The target is Holo, from Actinomycetes.

Target sequence: MTQQTTAPIDVIKEWILGKHEDRTDVAADEDLIENRLVDSLSFVEFVFLIEETAGVEIDLDNLDINDVRTLDAIEKRFLAG

Starting antibody Fv: VH: QVQLQESGPGLVKPSETLSLTCTVSGFSDGIYSSNWVRQAPGKGLEWLGVILGRRYRNYNTPFTSRLTISVDTSKNQFSLKLSSVTAADTAVYYCARRAPGEDEHWGQGTLVTVSS VL: EIVLTQSPDFQSVTPKEKVTITCRASQSVGRNLHWYQQKPDQSPKLLIKHVSTLESGIPSRFSGSGSGTDFTLTINSLEAEDAATYYCQQYYLWRVTFGQGTKLEIK

Computed backbone of the complex, before any changes:
Amino acid sequence: MTQQTTAPIDVIKEWILGKHEDRTDVAADEDLIENRLVDSLSFVEFVFLIEETAGVEIDLDNLDINDVRTLDAIEKRFLAG
Amino acid sequence: QVQLQESGPGLVKPSETLSLTCTVSGFSDGIYSSNWVRQAPGKGLEWLGVILGRRYRNYNTPFTSRLTISVDTSKNQFSLKLSSVTAADTAVYYCARRAPGEDEHWGQGTLVTVSS
Amino acid sequence: EIVLTQSPDFQSVTPKEKVTITCRASQSVGRNLHWYQQKPDQSPKLLIKHVSTLESGIPSRFSGSGSGTDFTLTINSLEAEDAATYYCQQYYLWRVTFGQGTKLEIK
Repeated sequence: MTQQTTAPIDVIKEWILGKHEDRTDVAADEDLIENRLVDSLSFVEFVFLIEETAGVEIDLDNLDINDVRTLDAIEKRFLAG
Repeated sequence: QVQLQESGPGLVKPSETLSLTCTVSGFSDGIYSSNWVRQAPGKGLEWLGVILGRRYRNYNTPFTSRLTISVDTSKNQFSLKLSSVTAADTAVYYCARRAPGEDEHWGQGTLVTVSS
Repeated sequence: EIVLTQSPDFQSVTPKEKVTITCRASQSVGRNLHWYQQKPDQSPKLLIKHVSTLESGIPSRFSGSGSGTDFTLTINSLEAEDAATYYCQQYYLWRVTFGQGTKLEIK
């Protein structure tokens, strides 16, 4: 049966977990940057994932990093609907 | 240069499963938003669903019980299966893909006719 | 469900004239509104993303405007090659919809 009820924020969370085999969860207020769950190597994919999930364009030159620092921040800034 | 090509049977019998593959050529590493869209003859565009990366799927509501989209990264392919088809599923089927830093790419489309 | 309603459904146009096509969303999509062109027997082609950003290679006679629920595609000085069907699209929060299309034909 298809998985249809995945919340938009869970797409991002599951991508993070897929890159970190040592983790089973990411707290909604956990700092993704400070804890190196998203780093310079994965940042472009991370932003693309937010853009595709939310249907927005993110200008990397003007991005406030605090808007993407936690799952809560991402959800509030880009996914509130 | 990235190119997408749809392939699969052009004729499918009612109640059977429509199965299509989109083969991607060119440079294709990384995460992708891979979509299927269809267009019935003389009608508008209808989004069917997306697979983001390898796992995250979202299907248009009328298709949630009949549609499966999957990815085979070893063959640079993503696929569509639509079960229990009727004449209303006759359409041109397109695959389309977005990726970081790339323009959006579309296949040329393939007509699938559902007829007994 | 977000519904996109285009106007007009069909327009017969004269070359070199200005053409305006509208798209109205049933609820706000912010700037998540994109325009596609489809010529007969061809795949759709993205013209404008995020309301007003032209894709590479798209002639500058195409422009887009709007926000929230009301959006416009403008073709300044129509060329014969612009005869096509035009669709608006949104994909806010994984909900992808297309407008019903606007067909432009050359008079």

Every structure and every effect on binding here is a computational prediction, not a measurement.

## Mutant 1

The first edit is H:p.Tyr32Phe (H: and L: mark the antibody's heavy and light chains, target residues have no prefix, and each chain is numbered sequentially). The tyrosine, in CDR-H1, only grazes Phe48. In the prediction, the edit seems inconsequential for binding. Phenylalanine grazes Phe48 too, so the hydroxyl probably contributes little. The starting design remains the template, the best design so far.

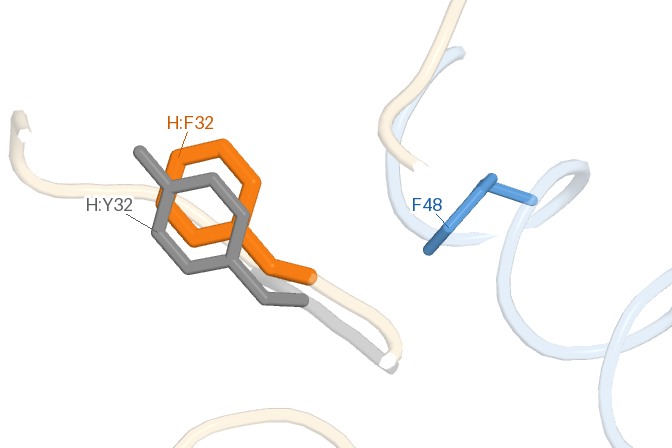
H:p.Tyr32Phe beside Phe48, with the old side chain gray, the new one orange and the target blue. In every panel, a dashed line is a polar contact in that particular model; the discussion ignores those that don't recur across predictions.

## Mutant 2

L:p.Asn32Ser shortens a CDR-L1 residue that brushes Gly55 and Val56. Grafting it onto the template greatly improves the predicted grip. Serine hydrogen-bonds to the Gly55 backbone. Glycine leaves its main chain accessible, and a small hydroxyl plausibly fits there better than an amide. This mutant becomes the template.

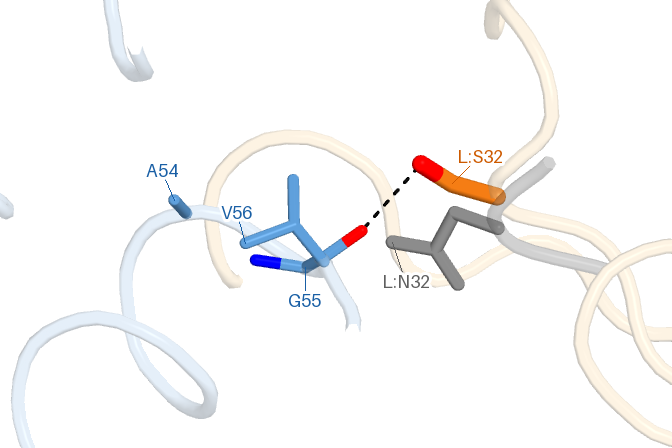
L:p.Asn32Ser with Ala54, Gly55 and Val56.

## Mutant 3

H:p.Pro100Val replaces a CDR-H3 proline resting on Val44 and Phe48. L:p.Trp94Gly removes a CDR-L3 tryptophan that lies against Thr6, Val11 and Thr53 and shares a backbone hydrogen bond with Thr53. The pair appears to impair predicted binding severely. No reliable placement of the binder emerges, so contacts cannot explain the loss.

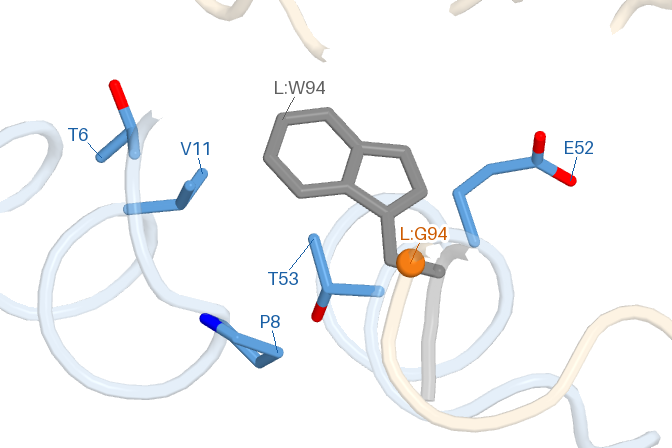
L:p.Trp94Gly overlaid on the template's pose, with Thr6, Val11 and Thr53.

## Mutant 4

H:p.Gly53Glu and H:p.Arg57Thr both fall in CDR-H2. The glycine has no lasting target contact, while the arginine bonds backbone to backbone with Thr6. Once both are introduced, the modelled interaction strengthens. H:Glu53 lies against Trp15, H:Thr57 only skims Gln3 through Thr6, and L:Trp94 leaves Thr6. Covering Trp15 may outweigh these losses, though neither edit is tested alone. Both join the template.

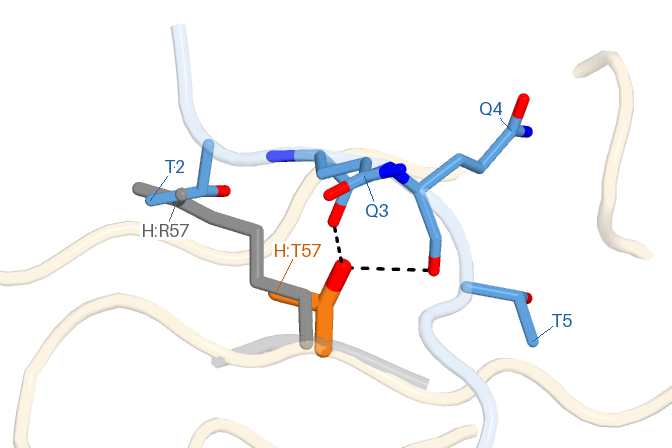
H:p.Arg57Thr with Thr2, Gln3, Gln4 and Thr5.

## Mutant 5

H:p.Ile31Leu alters a CDR-H1 residue seated on Glu45, Phe48 and Leu49, while L:p.Trp94Gly removes the ring now touching Val11, Glu52 and Thr53. This mutant is predicted to be a weaker binder than the template. Leucine keeps isoleucine's partners, but glycine loses the packing and the Thr53 bond, and H:Pro100 leaves Val44. The missing tryptophan is the likelier cause.

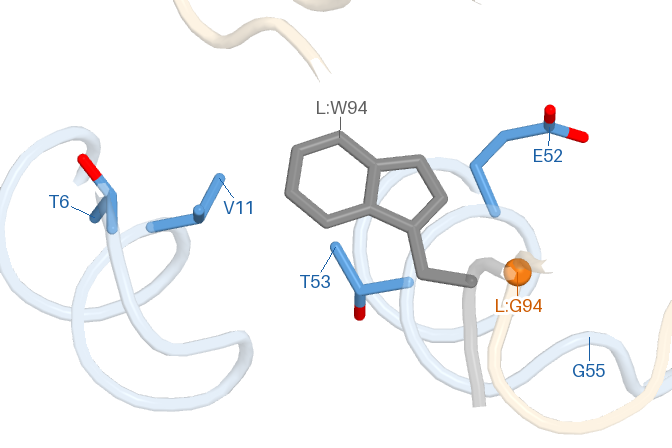
L:p.Trp94Gly with Val11, Glu52, Thr53 and Gly55.

## Mutant 6

H:p.Arg54Leu changes a CDR-H2 residue with no stable target partner. H:p.Arg98Tyr replaces a CDR-H3 arginine that leans on Phe48 and forms a salt bridge with Glu52. As I read the prediction, the pair is a large loss for binding. Leucine stays unengaged. Tyrosine touches both of arginine's partners and hydrogen-bonds to Glu52, but H:Ser33 loses its packing and H:Pro100 leaves Val44. A neutral hydroxyl is probably a poor substitute for the charge.

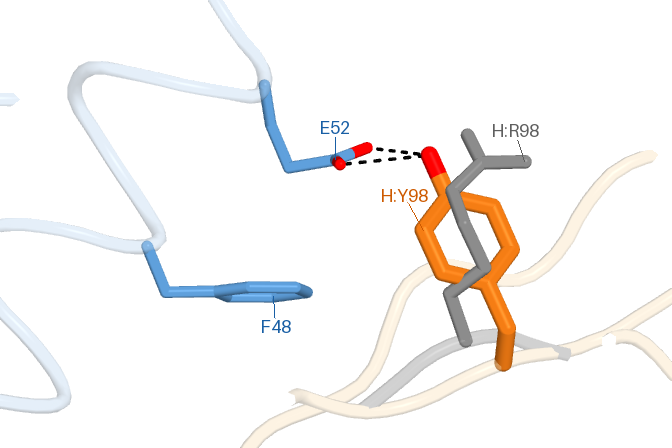
H:p.Arg98Tyr with Phe48 and Glu52.

## Mutant 7

H:p.Pro100Val and L:p.Trp94Gly return on the current template, where proline meets Val44 and Phe48 and tryptophan meets Val11, Glu52 and Thr53. Together they seem highly unfavorable to computed binding. Valine retains proline's partners, glycine merely brushes Glu52 through Gly55, and H:Ser33 leaves Phe48. The drop exceeds that of mutant 5, hinting that valine adds a cost of its own.

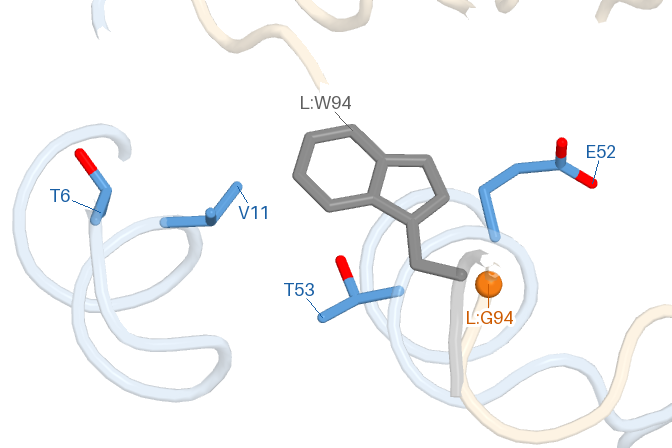
L:p.Trp94Gly with Thr6, Val11, Glu52 and Thr53.

## Mutant 8

H:p.Pro100Gln changes only the proline over Val44 and Phe48. Grafting it onto the template loosens the predicted grip. Glutamine reaches the same residues, but H:Ser33 again leaves Phe48. Proline's rigid, nonpolar ring may both shape the loop and suit this hydrophobic patch, so keeping the same neighbors need not keep the same fit.

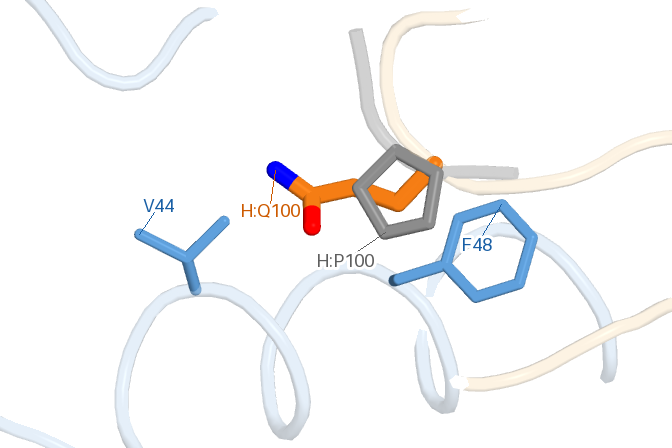
H:p.Pro100Gln with Val44 and Phe48.

## Mutant 9

H:p.Glu53Val changes the residue against Trp15, and L:p.Trp94Tyr shrinks the ring against Val11, Glu52 and Thr53. The pair appears to impair modelled binding sharply. Valine only grazes Val11, Trp15 and Leu49, and tyrosine holds just Glu52. H:Arg55 gains a salt bridge with Glu14, but H:Ser33 leaves Phe48 and H:Pro100 leaves Val44. Lost packing at either edited site could be responsible.

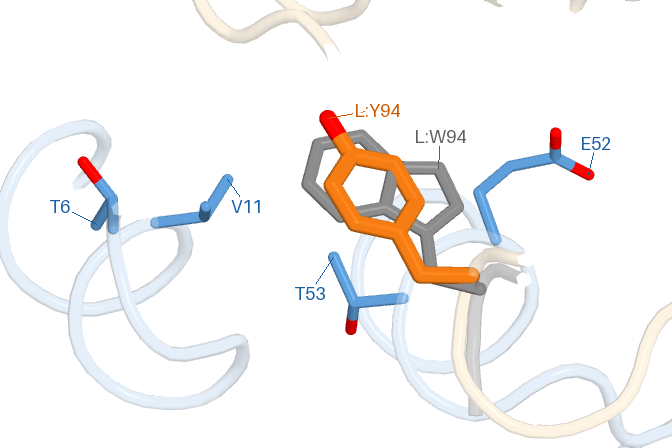
L:p.Trp94Tyr with Val11, Glu52 and Thr53.

## Mutant 10

H:p.Ile31Val trims the side chain on Glu45, Phe48 and Leu49, while H:p.Arg55Trp replaces an unengaged CDR-H2 residue. With both in place, the predicted interaction weakens. Valine keeps the same partners, and tryptophan spreads over Thr6, Asp10, Val11 and Glu14. Despite further gains elsewhere, H:Glu53 loses Trp15, H:Tyr56 loses Glu14 and L:Trp94 loses Val11. The new ring may displace useful neighbors.

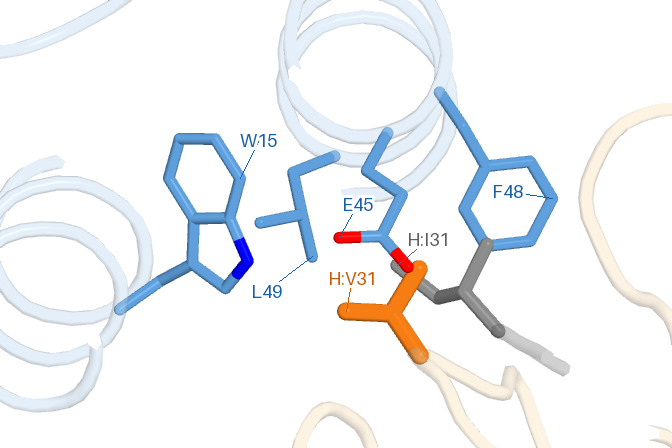
H:p.Ile31Val with Trp15, Glu45, Phe48 and Leu49.

## Mutant 11

H:p.Ser33Lys lengthens a CDR-H1 serine that touches Phe48 and hydrogen-bonds to Glu52. L:p.Leu93Trp enlarges a CDR-L3 leucine that rests on Leu79 and shares a backbone bond with Ala54. This mutant is expected to bind more weakly than the template. Lysine forms a salt bridge with Glu52, but H:Leu52 loses that residue. Tryptophan keeps the backbone bond and trades Leu79 for Pro8. Either site may be too tight for the added bulk.

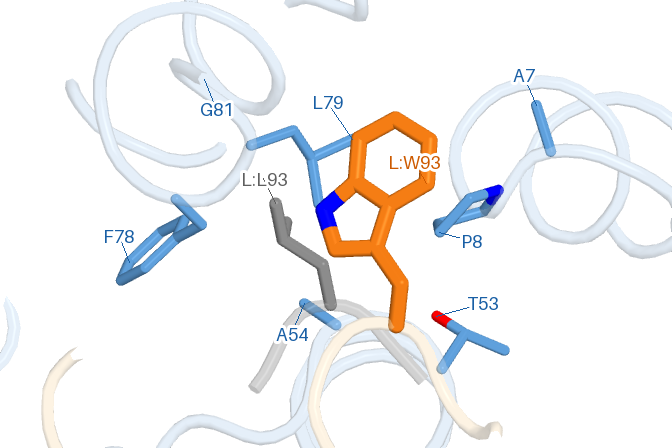
L:p.Leu93Trp with Pro8, Ala54 and Leu79.

## Mutant 12

H:p.Tyr59Ser removes a CDR-H2 ring that skims Thr5, and L:p.Tyr91Asn removes a CDR-L3 ring lying on Gly55. As I see it, the pair is a predicted gain for binding. Serine makes no lasting contact, and asparagine only brushes Ala54 and Gly55. However, H:Arg98 now nestles against Glu52, L:Ser32 against Gly55 and L:His50 against Val56. Less bulk may let these neighbors settle closer. Both edits enter the template.

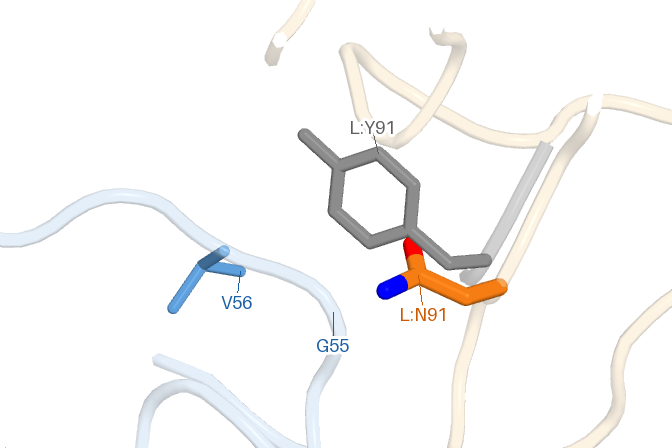
L:p.Tyr91Asn with Gly55 and Val56.

## Mutant 13

H:p.Ile31Arg puts a charge at the position facing Glu45, Phe48 and Leu49, while H:p.Arg98Lys swaps the arginine on Phe48 and Glu52. The combination seems strongly unfavorable to predicted binding. The binder shifts, and H:Arg31 touches Phe48 and Leu60, pairs with Glu51 and bonds to the Ile58 backbone. Lysine keeps the Glu52 salt bridge but loses the packing. Charge alone may not suffice there, or H:Arg31 may pull the binder out of register.

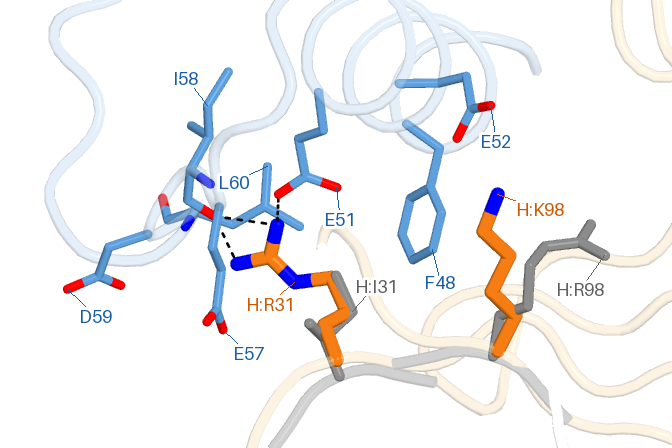
H:p.Ile31Arg and H:p.Arg98Lys with Phe48, Glu51, Glu52 and Leu60, the template overlaid on the new pose.

## Mutant 14

H:p.Ser33Lys again replaces the serine on Phe48 and Glu52, now with H:p.Asn58Val at a CDR-H2 position grazing Thr5. Grafting them onto the template greatly loosens the computed grip. The complex is too uncertain to read contacts from. Both mutants carrying this lysine fare poorly, which casts suspicion on it without isolating it.

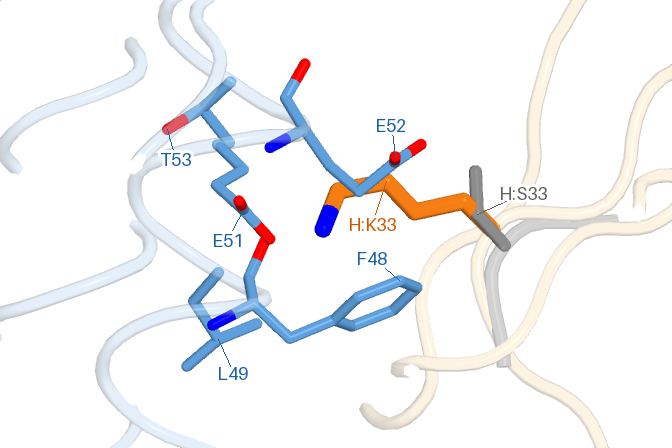
H:p.Ser33Lys overlaid on the template's pose, with Phe48, Leu49 and Glu52.

## Mutant 15

H:p.Arg98Gln alone neutralizes the residue that lies on Phe48 and pairs with Glu52. It appears to impair predicted binding drastically. No dependable pose remains, but this time the loss belongs to a single edit. Shorter and uncharged, glutamine presumably cannot replace arginine's reach and salt bridge.

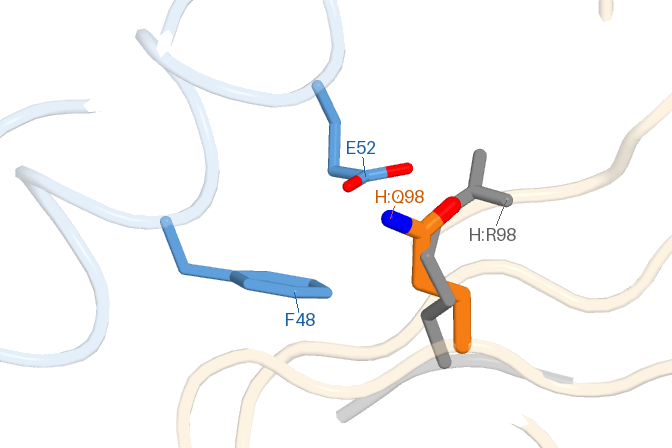
H:p.Arg98Gln overlaid on the template's pose, with Phe48 and Glu52.

## Mutant 16

H:p.Gly30Arg adds a side chain at an unengaged CDR-H1 position, and L:p.Asn91Gln extends the residue brushing Ala54 and Gly55. Once they are introduced, the modelled interaction persists essentially unaltered. Arginine finds no steady partner, and glutamine settles on Gly55, a contact apparently worth little from this position. The template stays as it is.

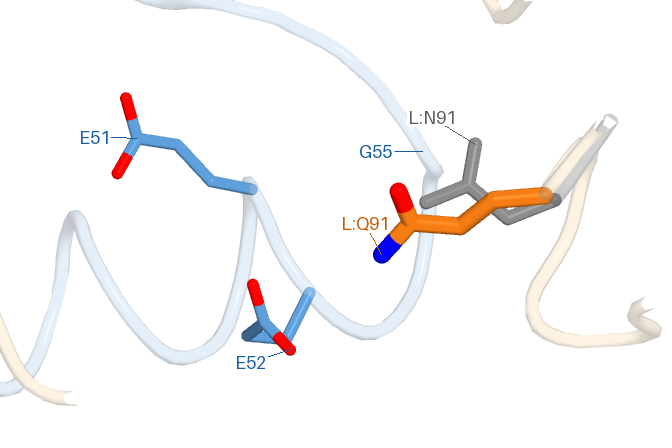
L:p.Asn91Gln with Glu51, Glu52 and Gly55.

## Mutant 17

H:p.Arg98Tyr replaces the arginine on Phe48 and Glu52, while L:p.Ser32Gly removes the serine bonded to Gly55. This mutant is predicted to be a far weaker binder than the template. Tyrosine touches both residues without a salt bridge, and glycine loses the Gly55 bond. L:Thr53 also loses its hydrogen bond to Glu57. Both edits plausibly contribute by removing polar anchors.

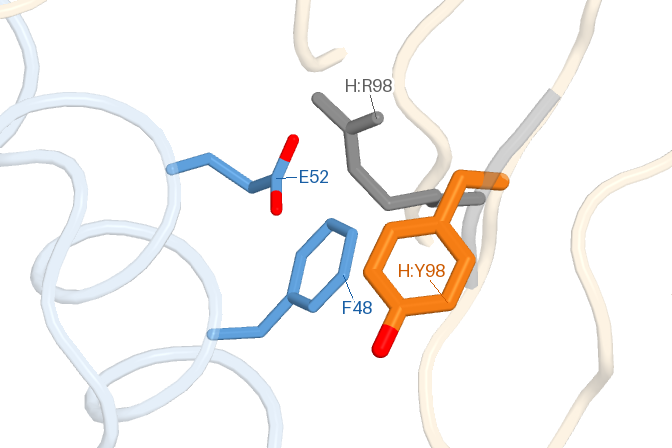
H:p.Arg98Tyr beside Phe48 and Glu52.

## Mutant 18

L:p.Leu93Pro and L:p.Trp94Phe alter adjacent residues. Leucine rests on Leu79 and tryptophan on Val11 and Thr53, and their backbones bond to Ala54 and Thr53, respectively. I read the pair as a heavy loss for predicted binding. The binder shifts and both bonds vanish. Proline only grazes Ala54, while phenylalanine moves to Pro8, Ala54 and Leu79. Proline restricts the backbone and lacks an amide hydrogen, which may break the pairing, though the smaller aromatic ring could matter too.

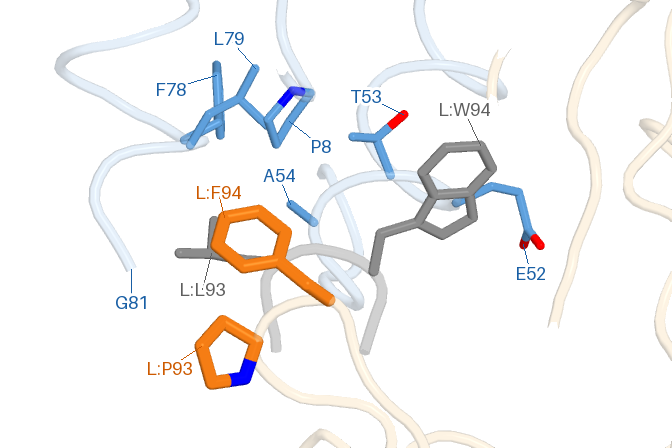
L:p.Leu93Pro and L:p.Trp94Phe with Pro8, Thr53, Ala54 and Leu79.

## What the predictions favor

Mutant 12 is the best design overall and is predicted to bind far better than the start. It carries L:p.Asn32Ser, H:p.Gly53Glu, H:p.Arg57Thr, H:p.Tyr59Ser and L:p.Tyr91Asn.

Final sequence: VH: QVQLQESGPGLVKPSETLSLTCTVSGFSDGIYSSNWVRQAPGKGLEWLGVILERRYTNSNTPFTSRLTISVDTSKNQFSLKLSSVTAADTAVYYCARRAPGEDEHWGQGTLVTVSS VL: EIVLTQSPDFQSVTPKEKVTITCRASQSVGRSLHWYQQKPDQSPKLLIKHVSTLESGIPSRFSGSGSGTDFTLTINSLEAEDAATYYCQQNYLWRVTFGQGTKLEIK

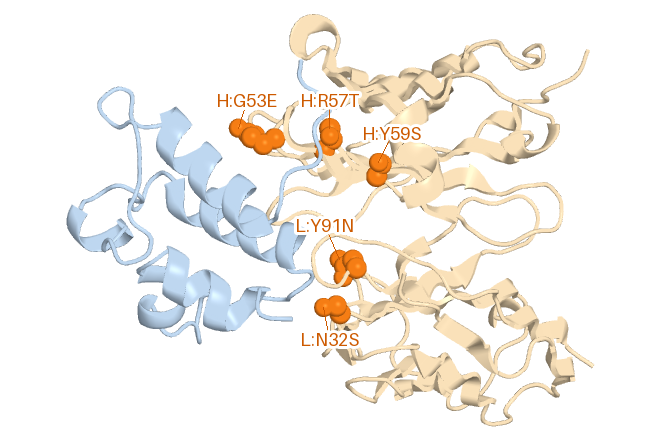
The final complex, with the target pale blue, the binder pale orange and side chains that differ from the start as orange spheres.

On the target helix bearing Phe48 and Glu52, the predictions favor H:Arg98, which supplies both charge and packing, beside the small hydrogen-bonding H:Ser33. Nonpolar H:Ile31, H:Leu52 and H:Pro100 cover the surface formed by Val44, Phe48 and Leu49. On another helix, H:Glu53 and H:Tyr56 engage Val11, Glu14 and Trp15.

From Thr53 to Gly55, they favor hydrogen bonds to the target's backbone, made by the small L:Ser32 and the main chain of L:Leu93 and L:Trp94, with the large tryptophan ring reaching Val11. Smaller polar residues at H:59 and L:91 are preferred, as a pair, over tyrosines.

The clearest changes to avoid are neutralizing H:Arg98 and exchanging H:Pro100 for a flexible polar residue. Paired edits also argue against shrinking L:Trp94, putting lysine at H:33, or adding bulk that wins new contacts at the expense of established ones.